The target is a DUF3077 domain-containing protein from Pseudomonas, and the binder is a nanobody, a single antibody domain that reaches its target mainly through three loops, CDR1, CDR2 and CDR3. The site is largely helical. Helices present side chains while keeping most of their backbone polar groups paired with one another, so a binder must match a surface where greasy, polar and charged groups sit close together. Each replacement asks which chemistry suits which spot.

Every structure and outcome here was computed; the changes in binding are predictions, and none was measured at the bench.

Target sequence: MSFDDSEPVDNANHVAVLQVELATTLLRREWKKVLQAIERAPNQKMLVHTASVAHGFALGLLAGEIITTRGYQAMTALISKAELMMHAELSSKSK

Starting nanobody, the first parent sequence: QVKLEESGGGLVQAGRSLRLSCAASEHFYRLKTMGWFRQAPGKERESVAVINVANLAASYADSVKGRFTISRDNAKKTLYLQMNSLKPEDTAVYYCAAILRNEDQSLSWGQGTQVTVSS

Backbone model:
């Protein structure tokens, strides 16, 4: 299992697209599930909860040396994007 | 609650550059996540670039990768979006957004700045 370590800092002019690469089907499936849980959060409280779970998943993989620091950054960037998008969506529904 | 004010929009020819600014009323360490969104007429608002404040990890929409760069200046409490190689399809109102690092994790939006790219 490896992640692309050529991109330590996000610089759009020189950045290859950071991708999450996980070695096993189980890891890829569980990663998809934690991201989907964010996108399906029914309210703000659950959004915070699901985002926290996803961050814990990524941190666990880093601590277990399953992903590199760059892989961890790629995961957290995607989690933050999903969280902000879903936060915006939920806020528009709370009229 | 954080107040956000965008600036730097305007009319530009395709292929040229613009830099958008978003001034925040709070220091960035009070924020969890910041980002730029855009909305073209008749379309849904979409994310353009998002930055995680704690570790500075950023993500971009596929349509802007390689052309747009999100950055910030902590001392000025300002978030930037450098937009290079602009295309007519980049025409939209651009919004700055931020999530506060508090128990409520409240979301704040700026009022938006218009970017119009002519061919």
């Amino acid at each position: 299992m490896s992640f692309d370590d050529s991109e330590p800092v996000d610089n759009a002019n020189h950045v290859a697209v950071l991708q999450v690469e996980l070695a096993t089907t189980l890891l890829r499936r569980e990663w998809k599930k934690v991201l989907q849980a964010i996108e399906r959060a029914p309210n703000q409280k659950m959004l915070v909860h699901t985002a926290s779970v996803a961050h814990g998943f990524a941190l666990g993989l880093l601590a277990g040396e399953i992903i590199t620091t760059r892989g961890y950054q790629a995961m957290t960037a995607l989690i933050s994007k999903a969280e902000l998008m879903m936060h915006a969506e939920l806020s528009s529904k709370s009229k | 609650q954080v107040k956000l004010e965008e600036s730097g929009g305007g009319l530009v020819q395709a292929g040229r550059s613009l830099r958008l600014s978003c001034a925040a009323s709070e220091h960035f360490y009070r924020l969890k996540t910041m980002g730029w969104f855009r909305q073209a007429p008749g379309k849904e608002r979409e994310s353009v670039a998002v930055i995680n404040v704690a570790n500075l990890a950023a993500s971009y929409a596929d349509s802007v990768k390689g052309r747009f760069t999100i950055s910030r200046d902590n001392a000025k409490k300002t978030l930037y979006l450098q937009m290079n190689s602009l295309k007519p399809e980049d025409t939209a109102v651009y919004y700055c957004a931020a999530i506060l690092r508090n128990e409520d994790q409240s979301l704040s939006w700026g009022q938006g700045t218009q970017v119009t790219v002519s061919s």

Residues are numbered sequentially along each chain, not by an antibody scheme.

## Variant 1: positions 55 and 99

The replacements were N to D at position 55, in CDR2, and I to V at position 99, in CDR3. The variant scored below the parent sequence. The first exchanged a neutral amide for a negative charge; the second trimmed a greasy side chain. Neither parent nor variant had a trustworthy modelled placement on the target, so no contact explains the result. The parent sequence stayed as it was.

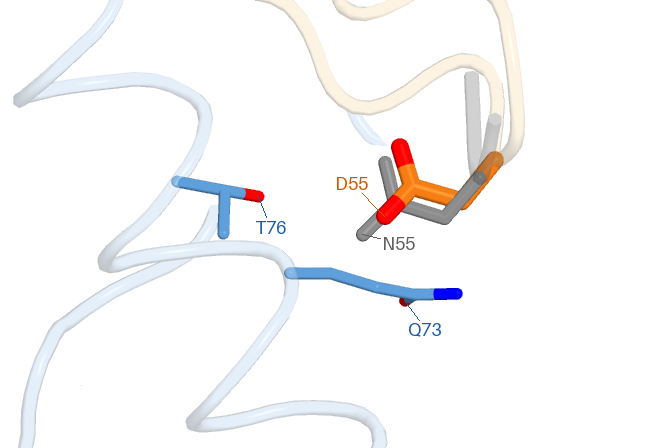
The N to D replacement at binder position 55, with the old side chain gray, the new one orange and target residues Q73 and T76 blue. In every panel, a dashed line is a polar contact in that particular model; the text counts only contacts that most of the models share.

## Variant 2: positions 33 and 35

Two CDR1 replacements were made together: T to F at position 33 and G to N at position 35. Predicted affinity decreased. Both new side chains are larger, and phenylalanine also gives up threonine's hydroxyl. Bulk may have been poorly tolerated here, but without a reliable placement that is only a possibility. Neither replacement was kept.

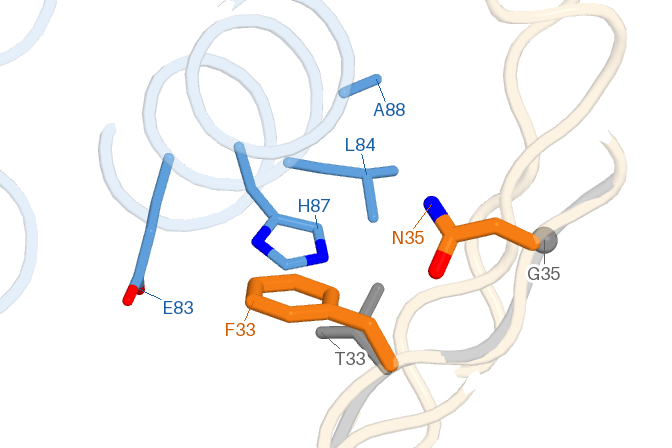
The T to F and G to N replacements at binder positions 33 and 35, with target residues E83, L84, H87 and A88.

## Variant 3: positions 50 and 99

V to P at position 50, in CDR2, was paired with I to F at position 99, in CDR3. This variant was expected to be a weaker binder than the parent sequence, which was retained. Proline restricts the backbone, while phenylalanine replaces a branched side chain with a flat aromatic ring. The model supplied no dependable contacts with which to separate the two effects.

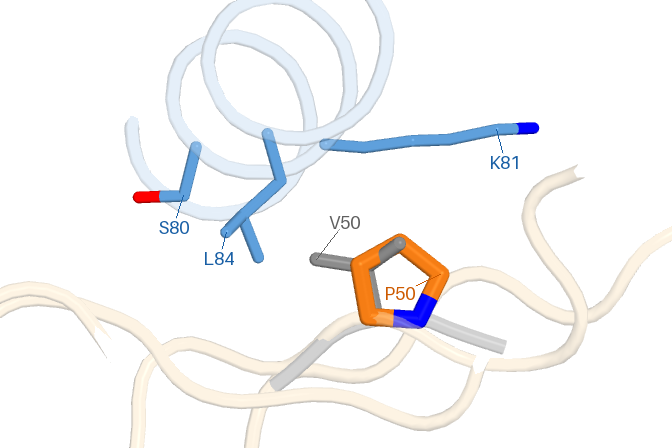
The V to P replacement at binder position 50, with target residues S80, K81 and L84.

## Variant 4: positions 55, 57 and 107

Here N became H at position 55 and A became P at position 57, both in CDR2, while L became S at position 107, in CDR3. The variant scored below the parent sequence. Serine is smaller and more polar than leucine, so lost greasy surface is one plausible cost. The uncertain placement cannot confirm it, and all three replacements were dropped.

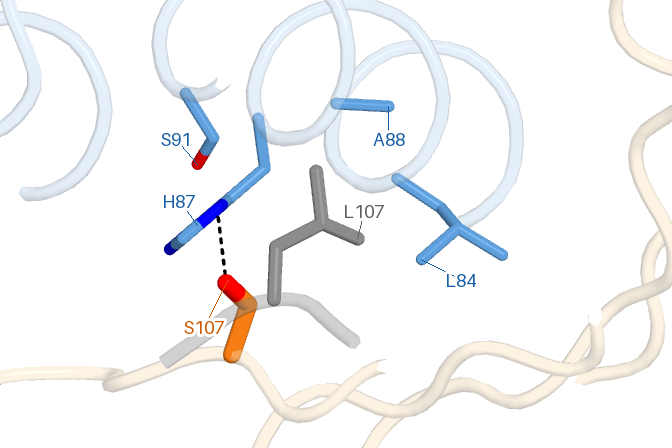
The L to S replacement at binder position 107, with target residues L84, H87, A88 and S91.

## Variant 5: positions 52 and 59

Both replacements lay in CDR2: N to S at position 52 and S to R at position 59. The result was a decrease in predicted affinity. One side chain became shorter, the other long and positively charged. With no confident placement, the model could not show whether the arginine met a suitable partner. The parent sequence remained unchanged.

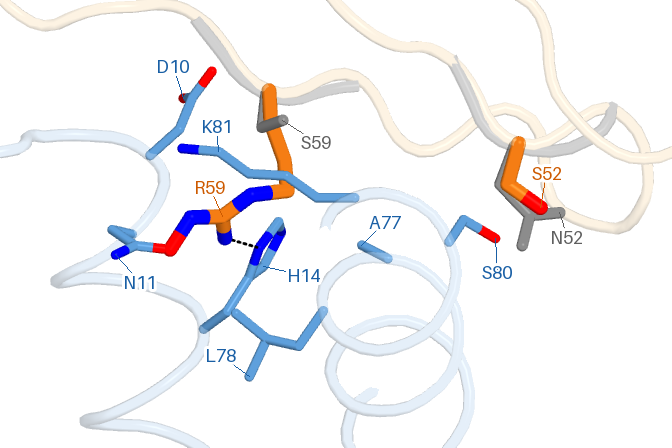
The N to S and S to R replacements at binder positions 52 and 59, with target residues D10, N11, H14, A77, L78, S80 and K81.

## Variant 6: positions 35, 55 and 59

G to A at position 35, in CDR1, was combined with N to S at position 55 and S to K at position 59, both in CDR2. It too was expected to be a weaker binder than the parent sequence. Lysine, like arginine in the previous variant, put a positive charge at position 59. The contacts were again too uncertain to assign the loss to any one replacement, and none was carried forward.

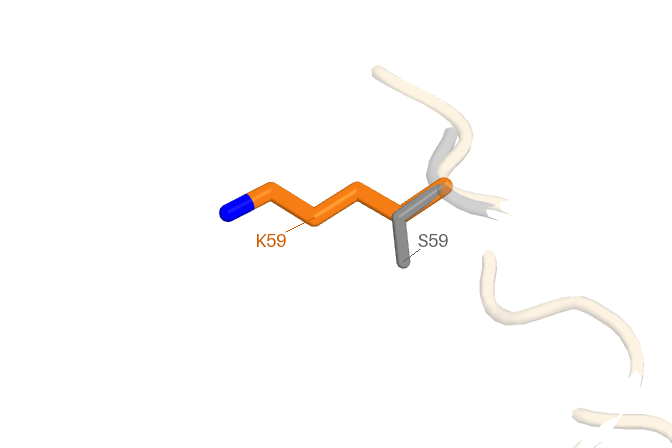
The S to K replacement at binder position 59, with no target residue close enough to be drawn.

## Variant 7: positions 29 and 58

Y to S at position 29, in CDR1, accompanied A to T at position 58, in CDR2. The variant scored above the parent sequence, and both replacements were carried forward. S29 had no lasting contact with the target. T58 did: its side chain hydrogen-bonded to the backbone of target V9, and its own backbone hydrogen-bonded to target H14. Alanine has no side-chain hydroxyl, so the added polar group may have helped, though the pair was never separated.

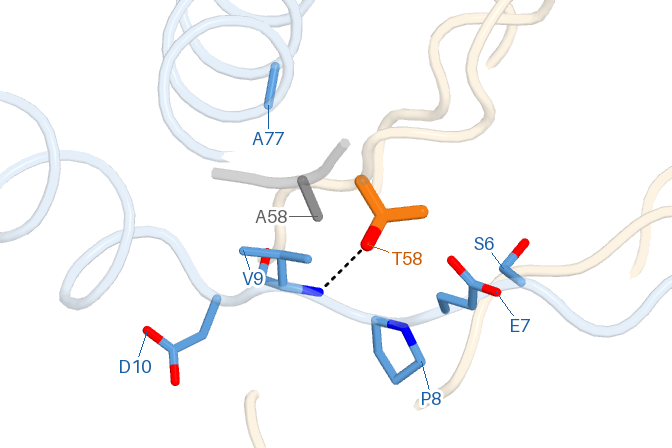
The A to T replacement at binder position 58, with target residues S6, E7, P8, V9, D10 and A77.

## Variant 8: positions 59 and 107

The replacements were S to A at position 59, in CDR2, and L to V at position 107, in CDR3. Predicted affinity decreased. In the parent sequence, the S59 side chain hydrogen-bonded to the backbone of target A77 and lay against K81, while L107 rested against H87. Alanine cannot make that side-chain bond, and valine offers less greasy surface. Either loss could have contributed, but the variant's own placement was unreliable. The parent sequence kept S59 and L107.

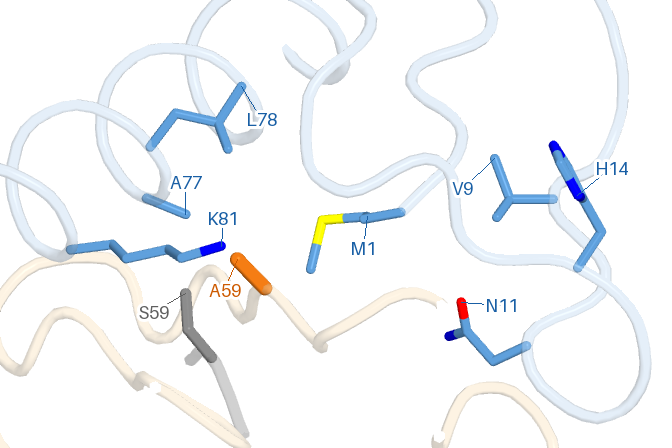
The S to A replacement at binder position 59, with target residues M1, V9, N11, H14, A77, L78 and K81.

## Variant 9: positions 28 and 59

F to L at position 28, in CDR1, was made with S to I at position 59, in CDR2. This variant was expected to be a stronger binder, and both replacements joined the parent sequence. Position 28 had no steady target contact before or after. At position 59, the serine's hydrogen bond to the A77 backbone gave way to isoleucine packing against N11, H14, A77, L78 and K81. The larger greasy surface probably repaid the lost bond. Elsewhere, the backbone of Q105 gained a hydrogen bond to target Q44.

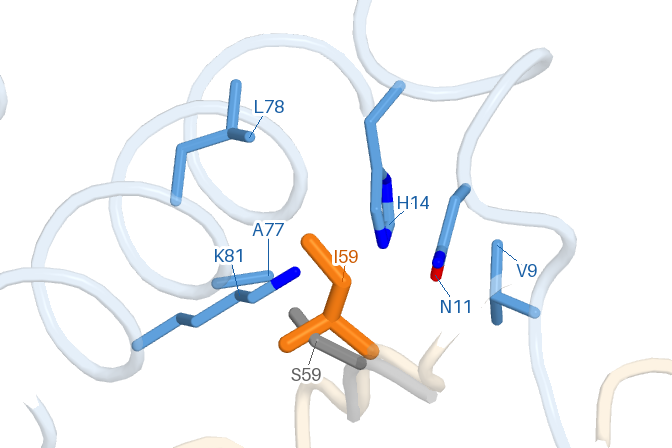
The S to I replacement at binder position 59, with target residues V9, N11, H14, A77, L78 and K81.

## Variant 10: positions 58 and 99

T to Q at position 58, in CDR2, was joined by I to H at position 99, in CDR3. The variant scored far below the parent sequence, which was left intact. Before the change, the T58 backbone hydrogen-bonded to target H14, and I99 packed against E83, L84 and H87. Histidine is more polar than isoleucine and may have suited the surface around L84 less well. No confident placement survived to test that idea or divide the blame.

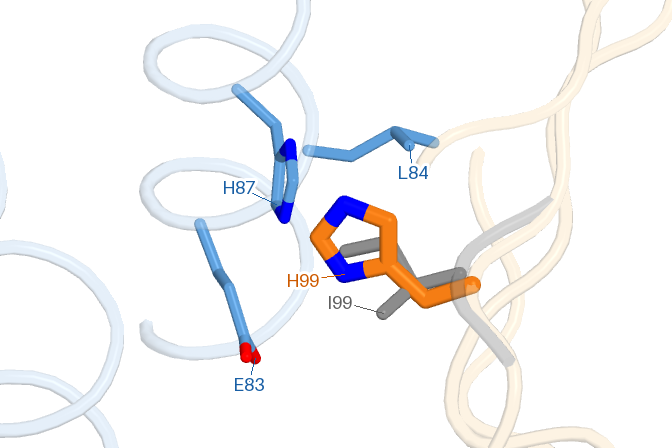
The I to H replacement at binder position 99, with target residues E83, L84 and H87.

## Variant 11: positions 32, 54 and 56

K to R at position 32, in CDR1, came with A to G at position 54 and L to D at position 56, both in CDR2. Predicted affinity increased, and all three replacements were retained. R32 kept lysine's salt bridge with target E83 and now also packed against H55. Positions 54 and 56 had no steady target contact before or after. T33 gained hydrogen bonds to S80 and E83; Q105 gained one to S52 but lost its backbone bonds to Q44 and H87. Arginine's broader charged group may have helped, but the gain belongs to the combination.

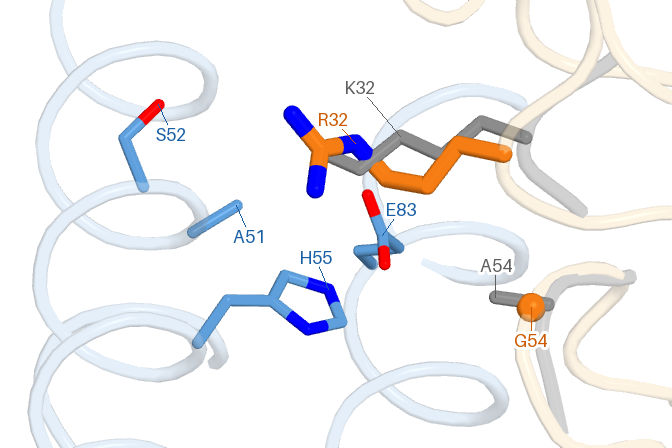
The K to R and A to G replacements at binder positions 32 and 54, with target residues A51, S52, H55 and E83.

## Variant 12: positions 34, 58 and 97

M became Y at position 34, in CDR1; T became I at position 58, in CDR2; and A became S at position 97, in CDR3. The variant was expected to be a much weaker binder. Y34, like M34, made only slight contact with L84. S97 gained packing against L84 and a hydrogen bond to H87, and W109 gained a bond to the backbone of A88. Against these, I58 lost the backbone bond to H14, and T33 lost its bonds to S80 and E83. The whole binder had shifted, so the new contacts apparently did not compensate. The parent sequence was kept.

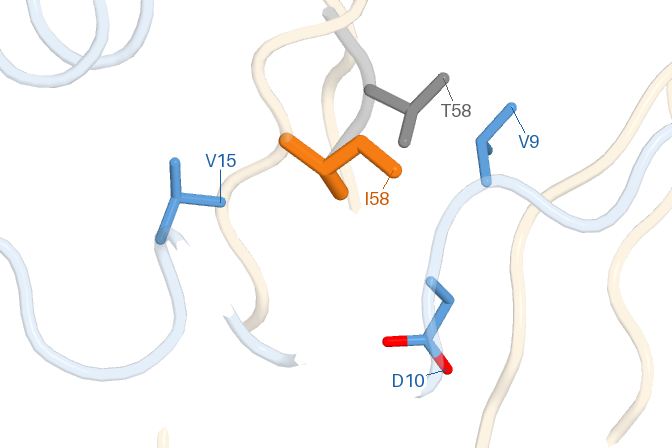
The T to I replacement at binder position 58, with target residues V9, D10 and V15.

## Variant 13: positions 32 and 33

R to D at position 32 and T to S at position 33 both changed CDR1. Predicted affinity decreased sharply. R32 had formed a salt bridge with target E83; D32 instead placed a second negative charge near it, a likely source of repulsion. S33 also lost threonine's hydrogen bonds to S80 and E83 and touched S80 and L84 only lightly. Both replacements were rejected, their separate costs unknown.

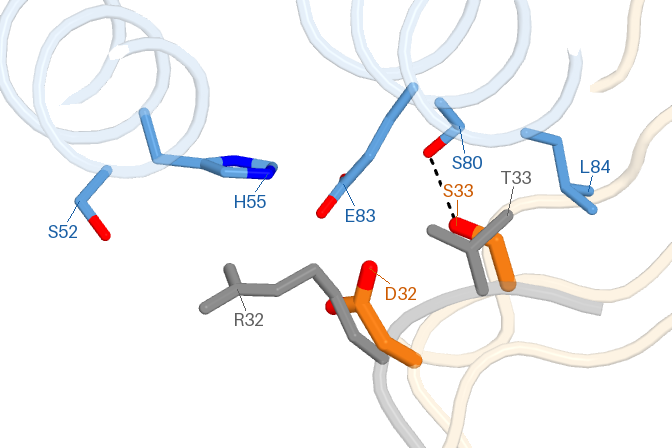
The R to D and T to S replacements at binder positions 32 and 33, with target residues S52, H55, S80, E83 and L84.

## Variant 14: positions 32, 33 and 105

R to P at position 32 and T to I at position 33, in CDR1, were combined with Q to E at position 105, in CDR3. The variant scored below the parent sequence, which stayed in place. P32 lost the salt bridge with E83, and I33 kept its packing but not its hydrogen bonds. E105 still packed against V48, yet lost the bond to S52 and brought a negative charge near E83. New CDR2 contacts with Q73 and T76 did not rescue the score. Poorer charge matching around E83 is the likeliest common thread.

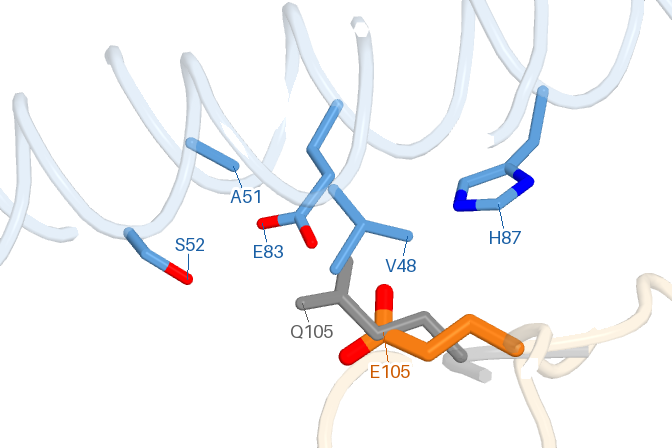
The Q to E replacement at binder position 105, with target residues V48, A51, S52, E83 and H87.

## Variant 15: positions 33 and 107

T to I at position 33, in CDR1, was paired with L to V at position 107, in CDR3. A decrease in predicted affinity followed, and neither replacement was adopted. I33 packed against S80, E83 and L84 but lacked threonine's hydrogen bonds to S80 and E83. V107 kept contact with H87 and lost it with A88, while Q105 lost its bond to S52. Isoleucine's inability to replace the hydroxyl's bonds may account for part of the loss.

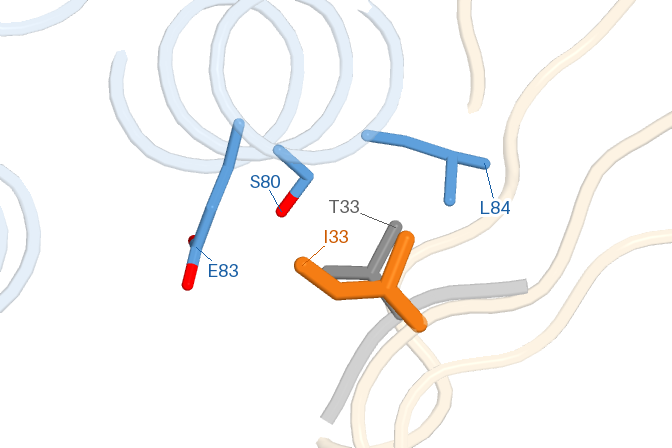
The T to I replacement at binder position 33, with target residues S80, E83 and L84.

## Variant 16: positions 32, 58 and 99

The replacements were R to Y at position 32, in CDR1, T to N at position 58, in CDR2, and I to K at position 99, in CDR3. The variant scored far below the parent sequence and was set aside. Tyrosine lacks the positive charge that R32 had offered E83, and lysine put a charge where I99 had packed against E83, L84 and H87. These losses fit the result, but the variant had no confident placement, so their shares remain unknown.

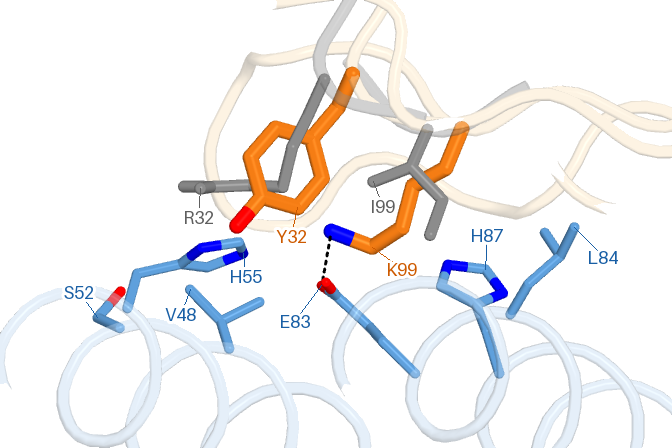
The R to Y and I to K replacements at binder positions 32 and 99, with target residues V48, S52, H55, E83, L84 and H87.

## The final design and its lessons

The best design overall was the parent sequence established by variant 11. It carried S29, T58, L28, I59, R32, G54 and D56, and was predicted to bind far better than the starting nanobody. Its modelled interface was only moderately certain.

Final sequence: QVKLEESGGGLVQAGRSLRLSCAASEHLSRLRTMGWFRQAPGKERESVAVINVGNDATIYADSVKGRFTISRDNAKKTLYLQMNSLKPEDTAVYYCAAILRNEDQSLSWGQGTQVTVSS

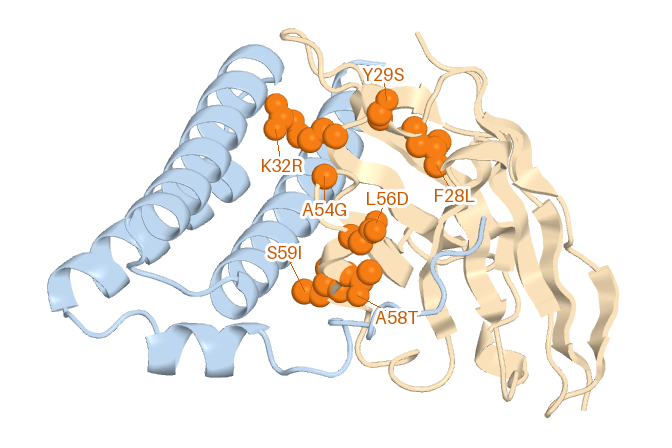
The whole final complex, with the target pale blue, the binder pale orange and the side chains that differ from the start shown as orange spheres.

The predictions favor a binder that matches three neighboring kinds of surface. Near target E83, they favor a positive side chain at position 32: arginine was retained, while variants with aspartate, proline or tyrosine there all scored lower. Beside it, threonine at position 33 combined packing on S80 and L84 with hydrogen bonds to S80 and E83. Phenylalanine, serine and isoleucine all appeared in weaker variants.

Around H14, A77 and K81, the predictions favor a greasy side chain at position 59. Isoleucine appeared in a stronger variant; alanine, arginine and lysine appeared in weaker ones, the two charged residues without a reliable placement. Threonine is favored at position 58, where glutamine, isoleucine and asparagine all accompanied large losses.

In CDR3, I99 packed against E83, L84 and H87, and L107 against H87 and A88. Every variant that altered either residue scored lower, which favors keeping both greasy side chains at full size. Q105 is best left neutral, since it bonded to S52 and glutamate brought a negative charge near E83.

What to avoid, then, is added negative charge near E83, polar or charged replacements at position 99, and trimming at position 107. These lessons remain provisional: every variant combined replacements, so no single one was proved responsible. The changes at positions 28, 29, 54 and 56 were carried forward without steady target contacts, and their individual value remains unknown.